Fitting a helical minibinder to a DUF538 family protein

The site on this DUF538 family protein from Musaceae posed a problem of mixed chemistry. Its strands and loops presented greasy leucine, valine and isoleucine side chains alongside arginine, glutamine and exposed backbone, and a binder had to cover the former without leaving buried polar groups unpaired.

The target sequence was: MGSLVISNEDREGAEIIYGAEECYSHSVKMLEAVGFPKGVLPLRNLEECGWVQATGFVWMKQKEPYEHFFTGTNTRVRYDRVVTAYVEMKKMKKMTGVRSKQVLLWVPITEMSITDADAAKIYFKSAVGIGRSFPISAFVDEAEGQEEKKKLEVEVGA

The starting design, a 92-residue minibinder, was: NEEVVELFLELLEAFKETFEEIYENHGNDELAILYTRAFDLHDRILENIEALIEENEDDEEYREILIEEMEDLLDQYNDTVDEFFEAFEEEQ

Modelled complex:
């Protein structure tokens, strides 16, 4: 894996946050500000993140690649050590470092958006032109499902 | 089922078309190697699928050999795809 270097020019004007808890909180604020559910980016172990609101550029750095299973969509997604994108209202584009497992193949995901025509769904576009839509509720349920699953596991284990 | 196989084949073709476009517009020696490897693996995956479709269910040993081969081919293909896009991104 090559190292993705975020240039000083790309970082200019960014609010830069360090620490897993602060980065997750920052990412949730960013997602809410642009109209996405918080469960769409489940990166809780970030070391550093940044957002240049003037350009929309965002980055998220973690120590290790992370693989997440979205129960609401029944999909596996792999996040690299560095994830970057450009955000705007209801759209995240030029995404790097994100791959979805689609029918046994790992497909780079380059864009996600919520259109006015179907505000109840998120459309994910791949590097190969094929895209998929999922209900927004699948990601709200994903975030709530993770919290409920942890609570249930504690109660059953007791 | 037939819908899953059709989606898989459509995705393979989409990768092939995307690699062709990238190589034609941005090709270099590294992308040429990865492109050639991806197409070889693409062809071998298709041959394996054809063999699995024609396989007699009574020959469980042969079917297992084909499945293990497919898993290996898919691992190699996914690695090649990762290398191809990484190499392309580094050029941008």

The binder faced the site with its first and third helices. All structures and outcomes described here came from computation, and none was measured in an experiment. Each trial altered the best design so far, called the parent sequence, and was compared with it.

The first trial made Val4Ala/Glu89Asn. In the binder's first helix, Val4 only grazed target Val103, while Glu89 in the third had no stable contact. The variant was predicted to bind more tightly and became the parent sequence. Ala4 still grazed Val103, and Asn89 lightly touched target Thr96. Such small differences did not explain the gain or show which substitution produced it.

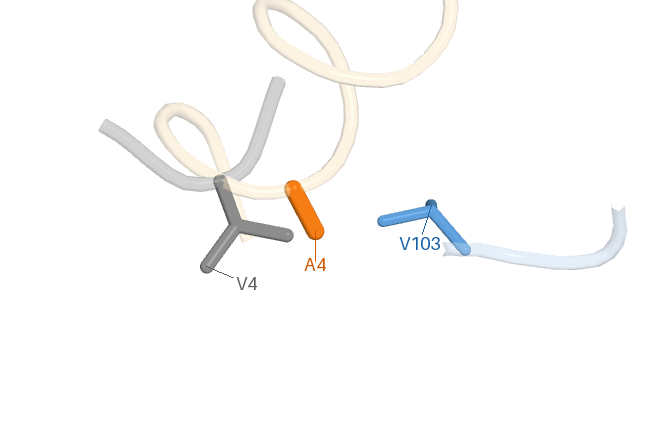
Val4Ala beside target Val103, with the old side chain in gray, the new one in orange and target residues in blue. Only one of the repeated predictions is pictured each time, with dashes for its possible hydrogen bonds; only those that persist from model to model count as bonds in the text.

The second trial made Tyr77Ile/Asn78Val/Glu90Ser in the third helix. Binder Tyr77 rested on target Leu105, Asn78 hydrogen-bonded to the backbone of target Leu104 and Trp106, and Glu90 brushed target Gly2 and Ser3. The modelled interface deteriorated sharply, and the variant was dropped. It could not be placed reliably on the target. A valine side chain cannot replace an amide's hydrogen bonds, which made the loss of Asn78 a plausible cause, although it was not tested alone.

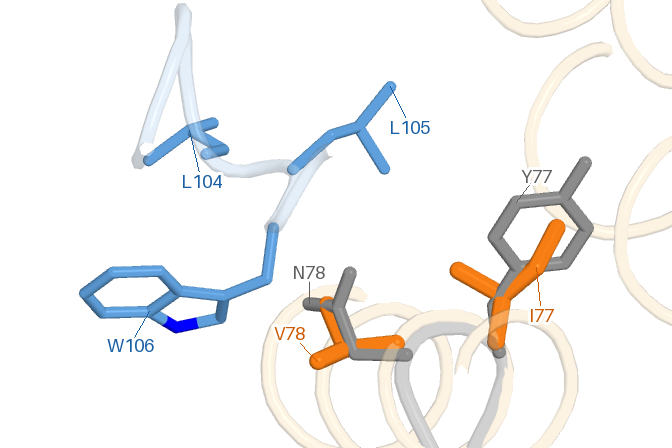
Asn78Val and Tyr77Ile, laid onto the earlier design's pose, with target Leu104, Leu105 and Trp106.

Glu10Trp/Glu86Tyr came next. Binder Glu10 lay against target Ile130, and Glu86 made glancing contact with target Met1 and Ser3. This pair underperformed in silico and was not kept. Trp10 still met Ile130 and Tyr86 packed against Met1, but binder Leu11 lost its contact with target Val107. The bulky rings may have shifted the helices at the expense of existing packing.

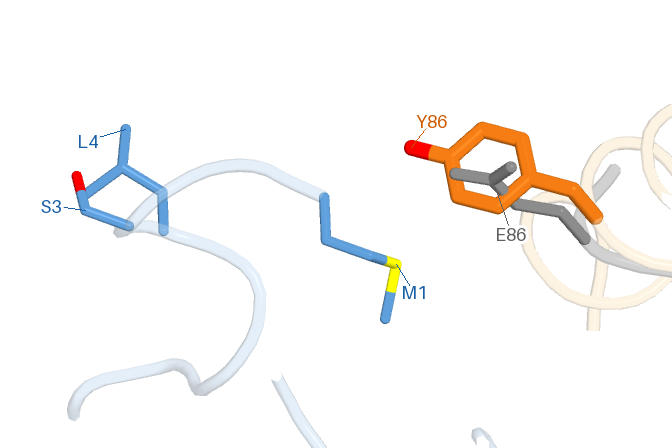
Glu86Tyr with target Met1, Ser3 and Leu4.

The fourth trial, Leu7Lys/Phe8Trp/Leu12Glu, altered the first helix. Binder Leu7 covered target Val103, Phe8 spanned Val103, Leu104 and Leu105, and Leu12 leaned on Leu105. The variant was predicted to bind far more weakly and was discarded. No dependable bound arrangement emerged. Two charges and a larger ring probably suited this greasy stretch poorly, though their effects could not be separated.

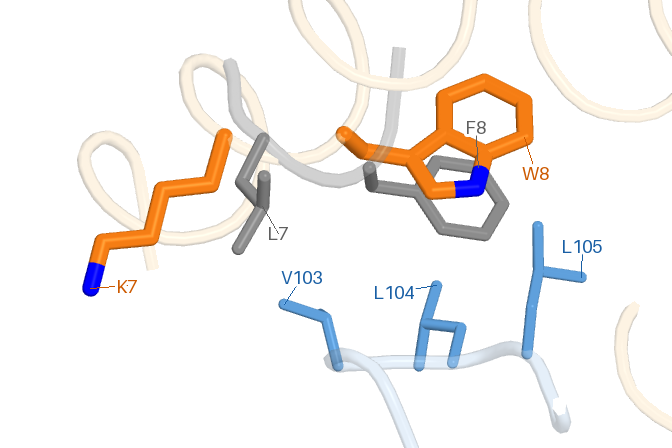
Phe8Trp and Leu7Lys with target Val103, Leu104 and Leu105.

In Phe85Tyr/Glu86Gly, the binder residues replaced were Phe85, which sat against target Pro108 and Ala127, and Glu86, which skimmed target Met1 and Ser3. The modelled interaction got weaker, so the parent sequence stood. Tyr85 kept both partners, whereas Gly86 made no lasting contact. The cost may have come from a hydroxyl in nonpolar surroundings, from glycine loosening the helix, or from losing the glutamate.

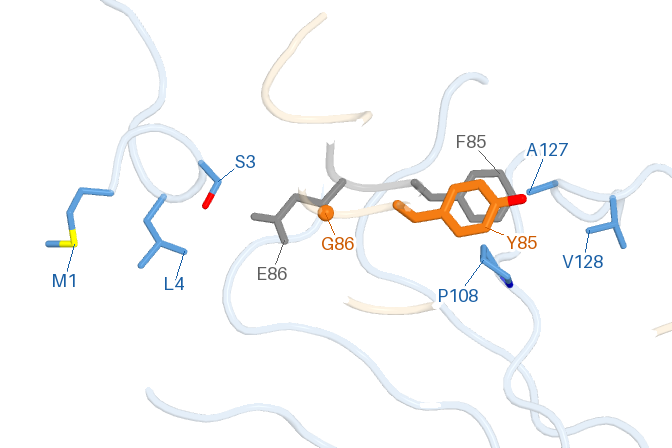
Phe85Tyr and Glu86Gly with target Met1, Ser3, Leu4, Pro108, Ala127 and Val128.

The sixth trial made Leu7Tyr/Tyr23Val/Asp82Gly. Binder Leu7 packed against target Val103, Tyr23 had no regular partner on the target, and Asp82 formed a salt bridge with target Arg99. The variant outperformed the parent sequence in silico and replaced it. Tyr7 retained Val103, reached target Ile130 and hydrogen-bonded to target Gln102, while binder Asn89 settled against target Thr96. Val23 made no steady contact, and Gly82 only brushed Arg99, so the salt bridge was dispensable in this combination. A ring with a polar tip plausibly suited the mixed surface around position 7, but the gain belonged to the three substitutions together.

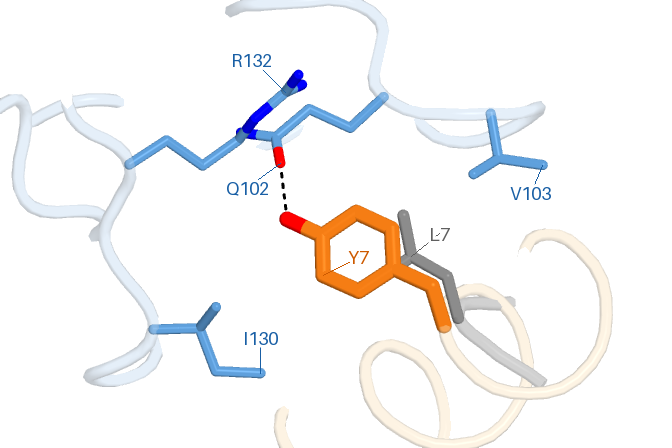
Leu7Tyr with target Gln102, Val103, Ile130 and Arg132.

Glu71Tyr/Leu74Val/Val81Ser followed in the third helix. Binder Glu71 had no persistent contact, Leu74 rested on target Leu104, and Val81 grazed target Trp106. Predicted binding was about the same, and the substitutions were not adopted. Tyr71 and Val74 both packed against Leu104, and Ser81 still grazed Trp106. Binder Leu11 exchanged target Val107 for Ile130, and Asn89 no longer packed against Thr96, so gains and losses may have cancelled.

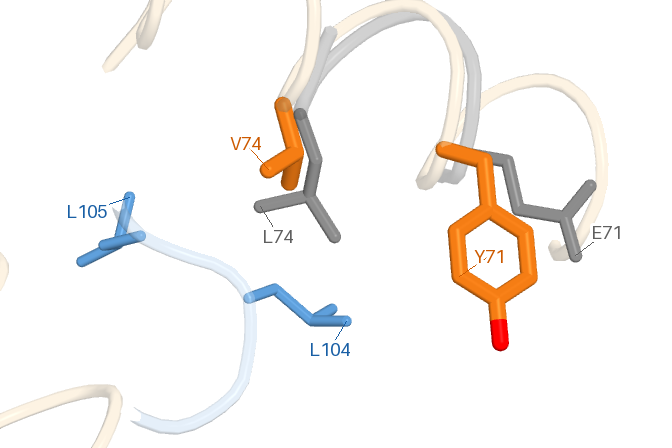
Leu74Val and Glu71Tyr with target Leu104 and Leu105.

The eighth trial made Tyr7Phe/Leu12Val/Glu90Ser. Binder Tyr7 held the hydrogen bond to target Gln102, and Leu12 packed against target Leu105. In this parent sequence Glu90 lay against target Met1 and Gly2, hydrogen-bonding to the latter's backbone. The modelled interaction got much weaker, and the variant was set aside. Phe7 kept Val103 and Ile130 but lacked the hydrogen bond, Val12 scarcely reached Leu105, and Ser90 only brushed Gly2. Binder Phe8 also lost target Leu104. Trimming several side chains at once probably added up to the large decline.

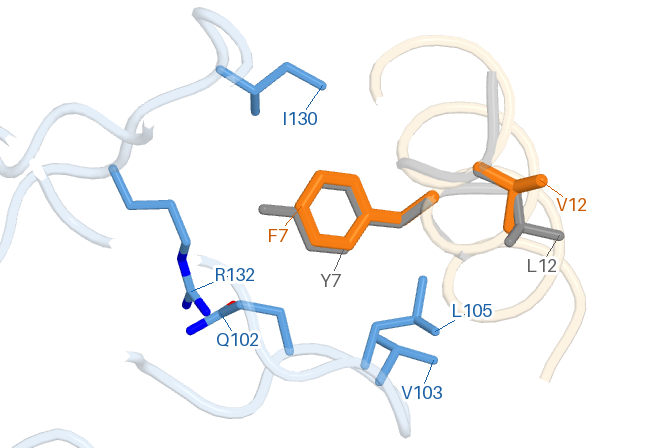
Tyr7Phe and Leu12Val with target Gln102, Val103, Leu105, Ile130 and Arg132.

Ile53Leu/Leu74Val paired binder Ile53, a second-helix residue with no stable target contact, with Leu74, which lay on target Leu104. The modelled interface was essentially unchanged, and the parent sequence was retained. Leu53 stayed off the target and Val74 maintained the Leu104 contact, suggesting that a smaller aliphatic side chain sufficed there. Binder Asn89 and Glu90 lost their packing against target Thr96 and Gly2, respectively, at no evident cost.

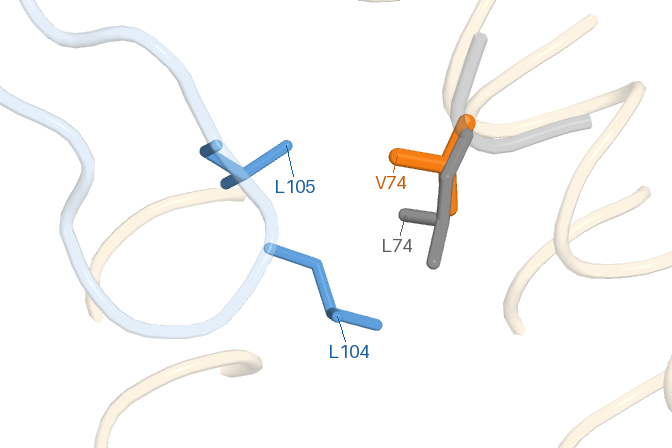
Leu74Val with target Leu104 and Leu105.

The tenth trial was Thr18Val/Glu86Thr/Glu90Trp. Binder Thr18 touched target Val128, and both glutamates now hydrogen-bonded to the backbone of target Gly2. The variant was predicted to bind more weakly and went no further. Val18 kept Val128, Thr86 merely grazed target Met1, and Trp90 packed against Gly2 without a hydrogen bond. Binder Ala14 also lost target Ile130, and Asn89 lost Thr96. The target's N-terminal backbone may have been better served by carboxylates, which can accept hydrogen bonds from it.

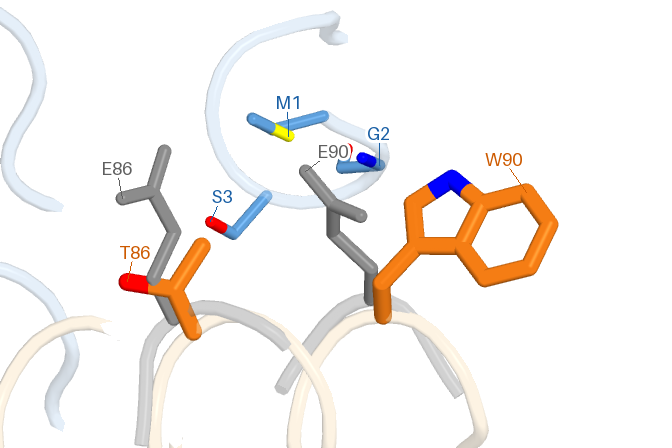
Glu90Trp and Glu86Thr with target Met1, Gly2 and Ser3.

Asp29Pro/Glu71Tyr changed binder residues in the second and third helices, neither of which engaged the target steadily. The variant performed about as well as the parent sequence in silico and was not carried forward. Pro29 remained out of contact, Tyr71 only skimmed target Leu104, and binder Phe8 lost its packing there. Both positions seemed peripheral.

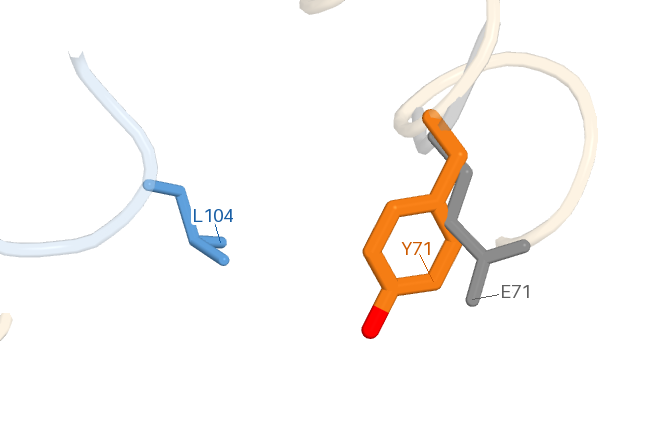
Glu71Tyr with target Leu104.

The twelfth trial made Glu6Asp/Glu91Leu near the two ends of the binder, where neither glutamate had a consistent target partner. The modelled interaction stayed about level, leaving the parent sequence in place. Neither new residue engaged the target, which probably explained the indifference, although binder Glu90 again lost its packing against target Gly2.

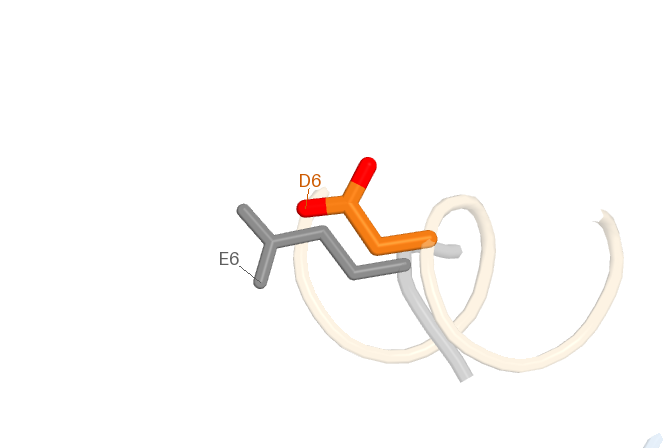
Glu6Asp, with no target residue close enough to be drawn.

Leu11Gln/Phe15Trp/Phe85Val altered three hydrophobic binder residues. Leu11 lay against target Gln102, Leu105 and Val107, Phe15 against Leu105, Val107, Pro108 and Val128, and Phe85 against Pro108 and Ala127. The modelled interface deteriorated severely, and the variant was rejected. Its position on the target could not be established with confidence. Adding polarity, enlarging one ring and removing another likely spoiled a closely fitted nonpolar core, with each substitution's share unknown.

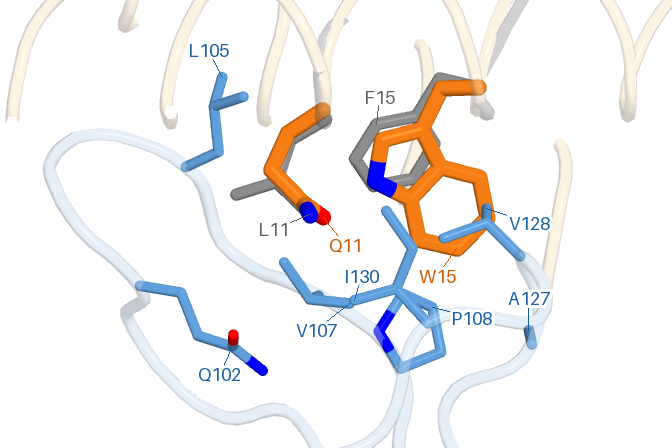
Phe15Trp and Leu11Gln, laid onto the earlier design's pose, with target Gln102, Leu105, Val107, Pro108, Ala127, Val128 and Ile130.

The fourteenth trial made Thr36Asp/Glu71Tyr, at second- and third-helix positions lacking steady target contacts. Predicted binding hardly moved, and the parent sequence remained. Neither new side chain found a lasting partner, and binder Phe8 lost target Leu104. Tyr71 had thus packed against, grazed or missed Leu104 in different variants without a clear gain, suggesting that it offered no firm anchor.

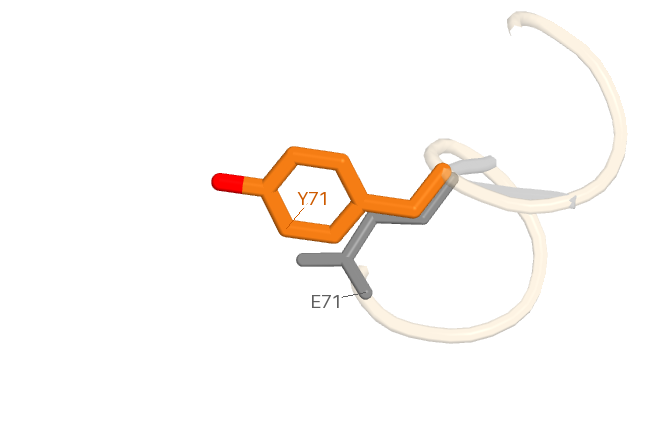
Glu71Tyr, with no target residue near enough to be shown.

Phe8Pro/Phe15Tyr/Glu90His replaced binder Phe8, which covered target Val103 through Leu105, Phe15, which sat among target Leu105, Val107, Pro108 and Val128, and Glu90, which bonded to the backbone of target Gly2. The variant underperformed badly in silico and was abandoned. No reliable complex was obtained. Proline probably disturbed the first helix while removing a ring, and the hydroxyl of Tyr15 may have been unwelcome among nonpolar neighbours. The effect of His90 could not be distinguished from these.

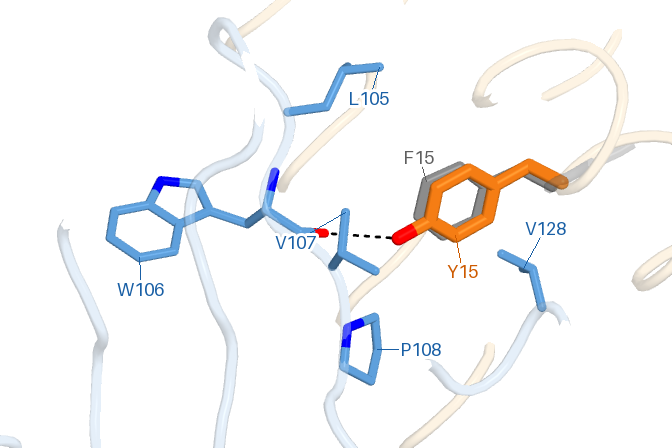
Phe15Tyr with target Leu105, Trp106, Val107, Pro108 and Val128.

The best design overall came from the sixth trial and carried Val4Ala/Leu7Tyr/Tyr23Val/Asp82Gly/Glu89Asn. It had a confidently modelled interface and was predicted to bind more tightly than the starting design.

Its sequence was: NEEAVEYFLELLEAFKETFEEIVENHGNDELAILYTRAFDLHDRILENIEALIEENEDDEEYREILIEEMEDLLDQYNDTVGEFFEAFNEEQ

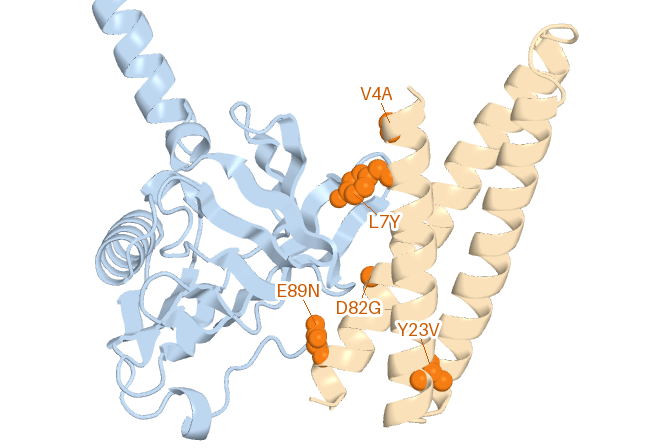
The final complex, with the target in pale blue, the binder in pale orange and side chains that differ from the start as orange spheres.

Since every trial combined substitutions, the preferences at individual positions remained inferences. The predictions favored a nonpolar core of binder Phe8, Leu11, Leu12, Phe15 and Phe85 over target Val103, Leu105, Val107, Pro108, Ala127 and Val128, with Tyr77 also covering Leu105. Around it they favored polar groups with definite partners: binder Tyr7 reaching target Gln102, Asn78 pairing with the backbone of Leu104 and Trp106, and, more tentatively, Glu86 and Glu90 at the target's N-terminus. Binder position 74 accepted leucine or valine, positions 6, 29, 36, 53, 71, 81 and 91 tolerated the changes tried, and the salt bridge to target Arg99 was not required. The predictions argued against placing charge, polar groups or proline in the core, enlarging or shrinking its side chains, and giving up the hydrogen bonds to the target's backbone.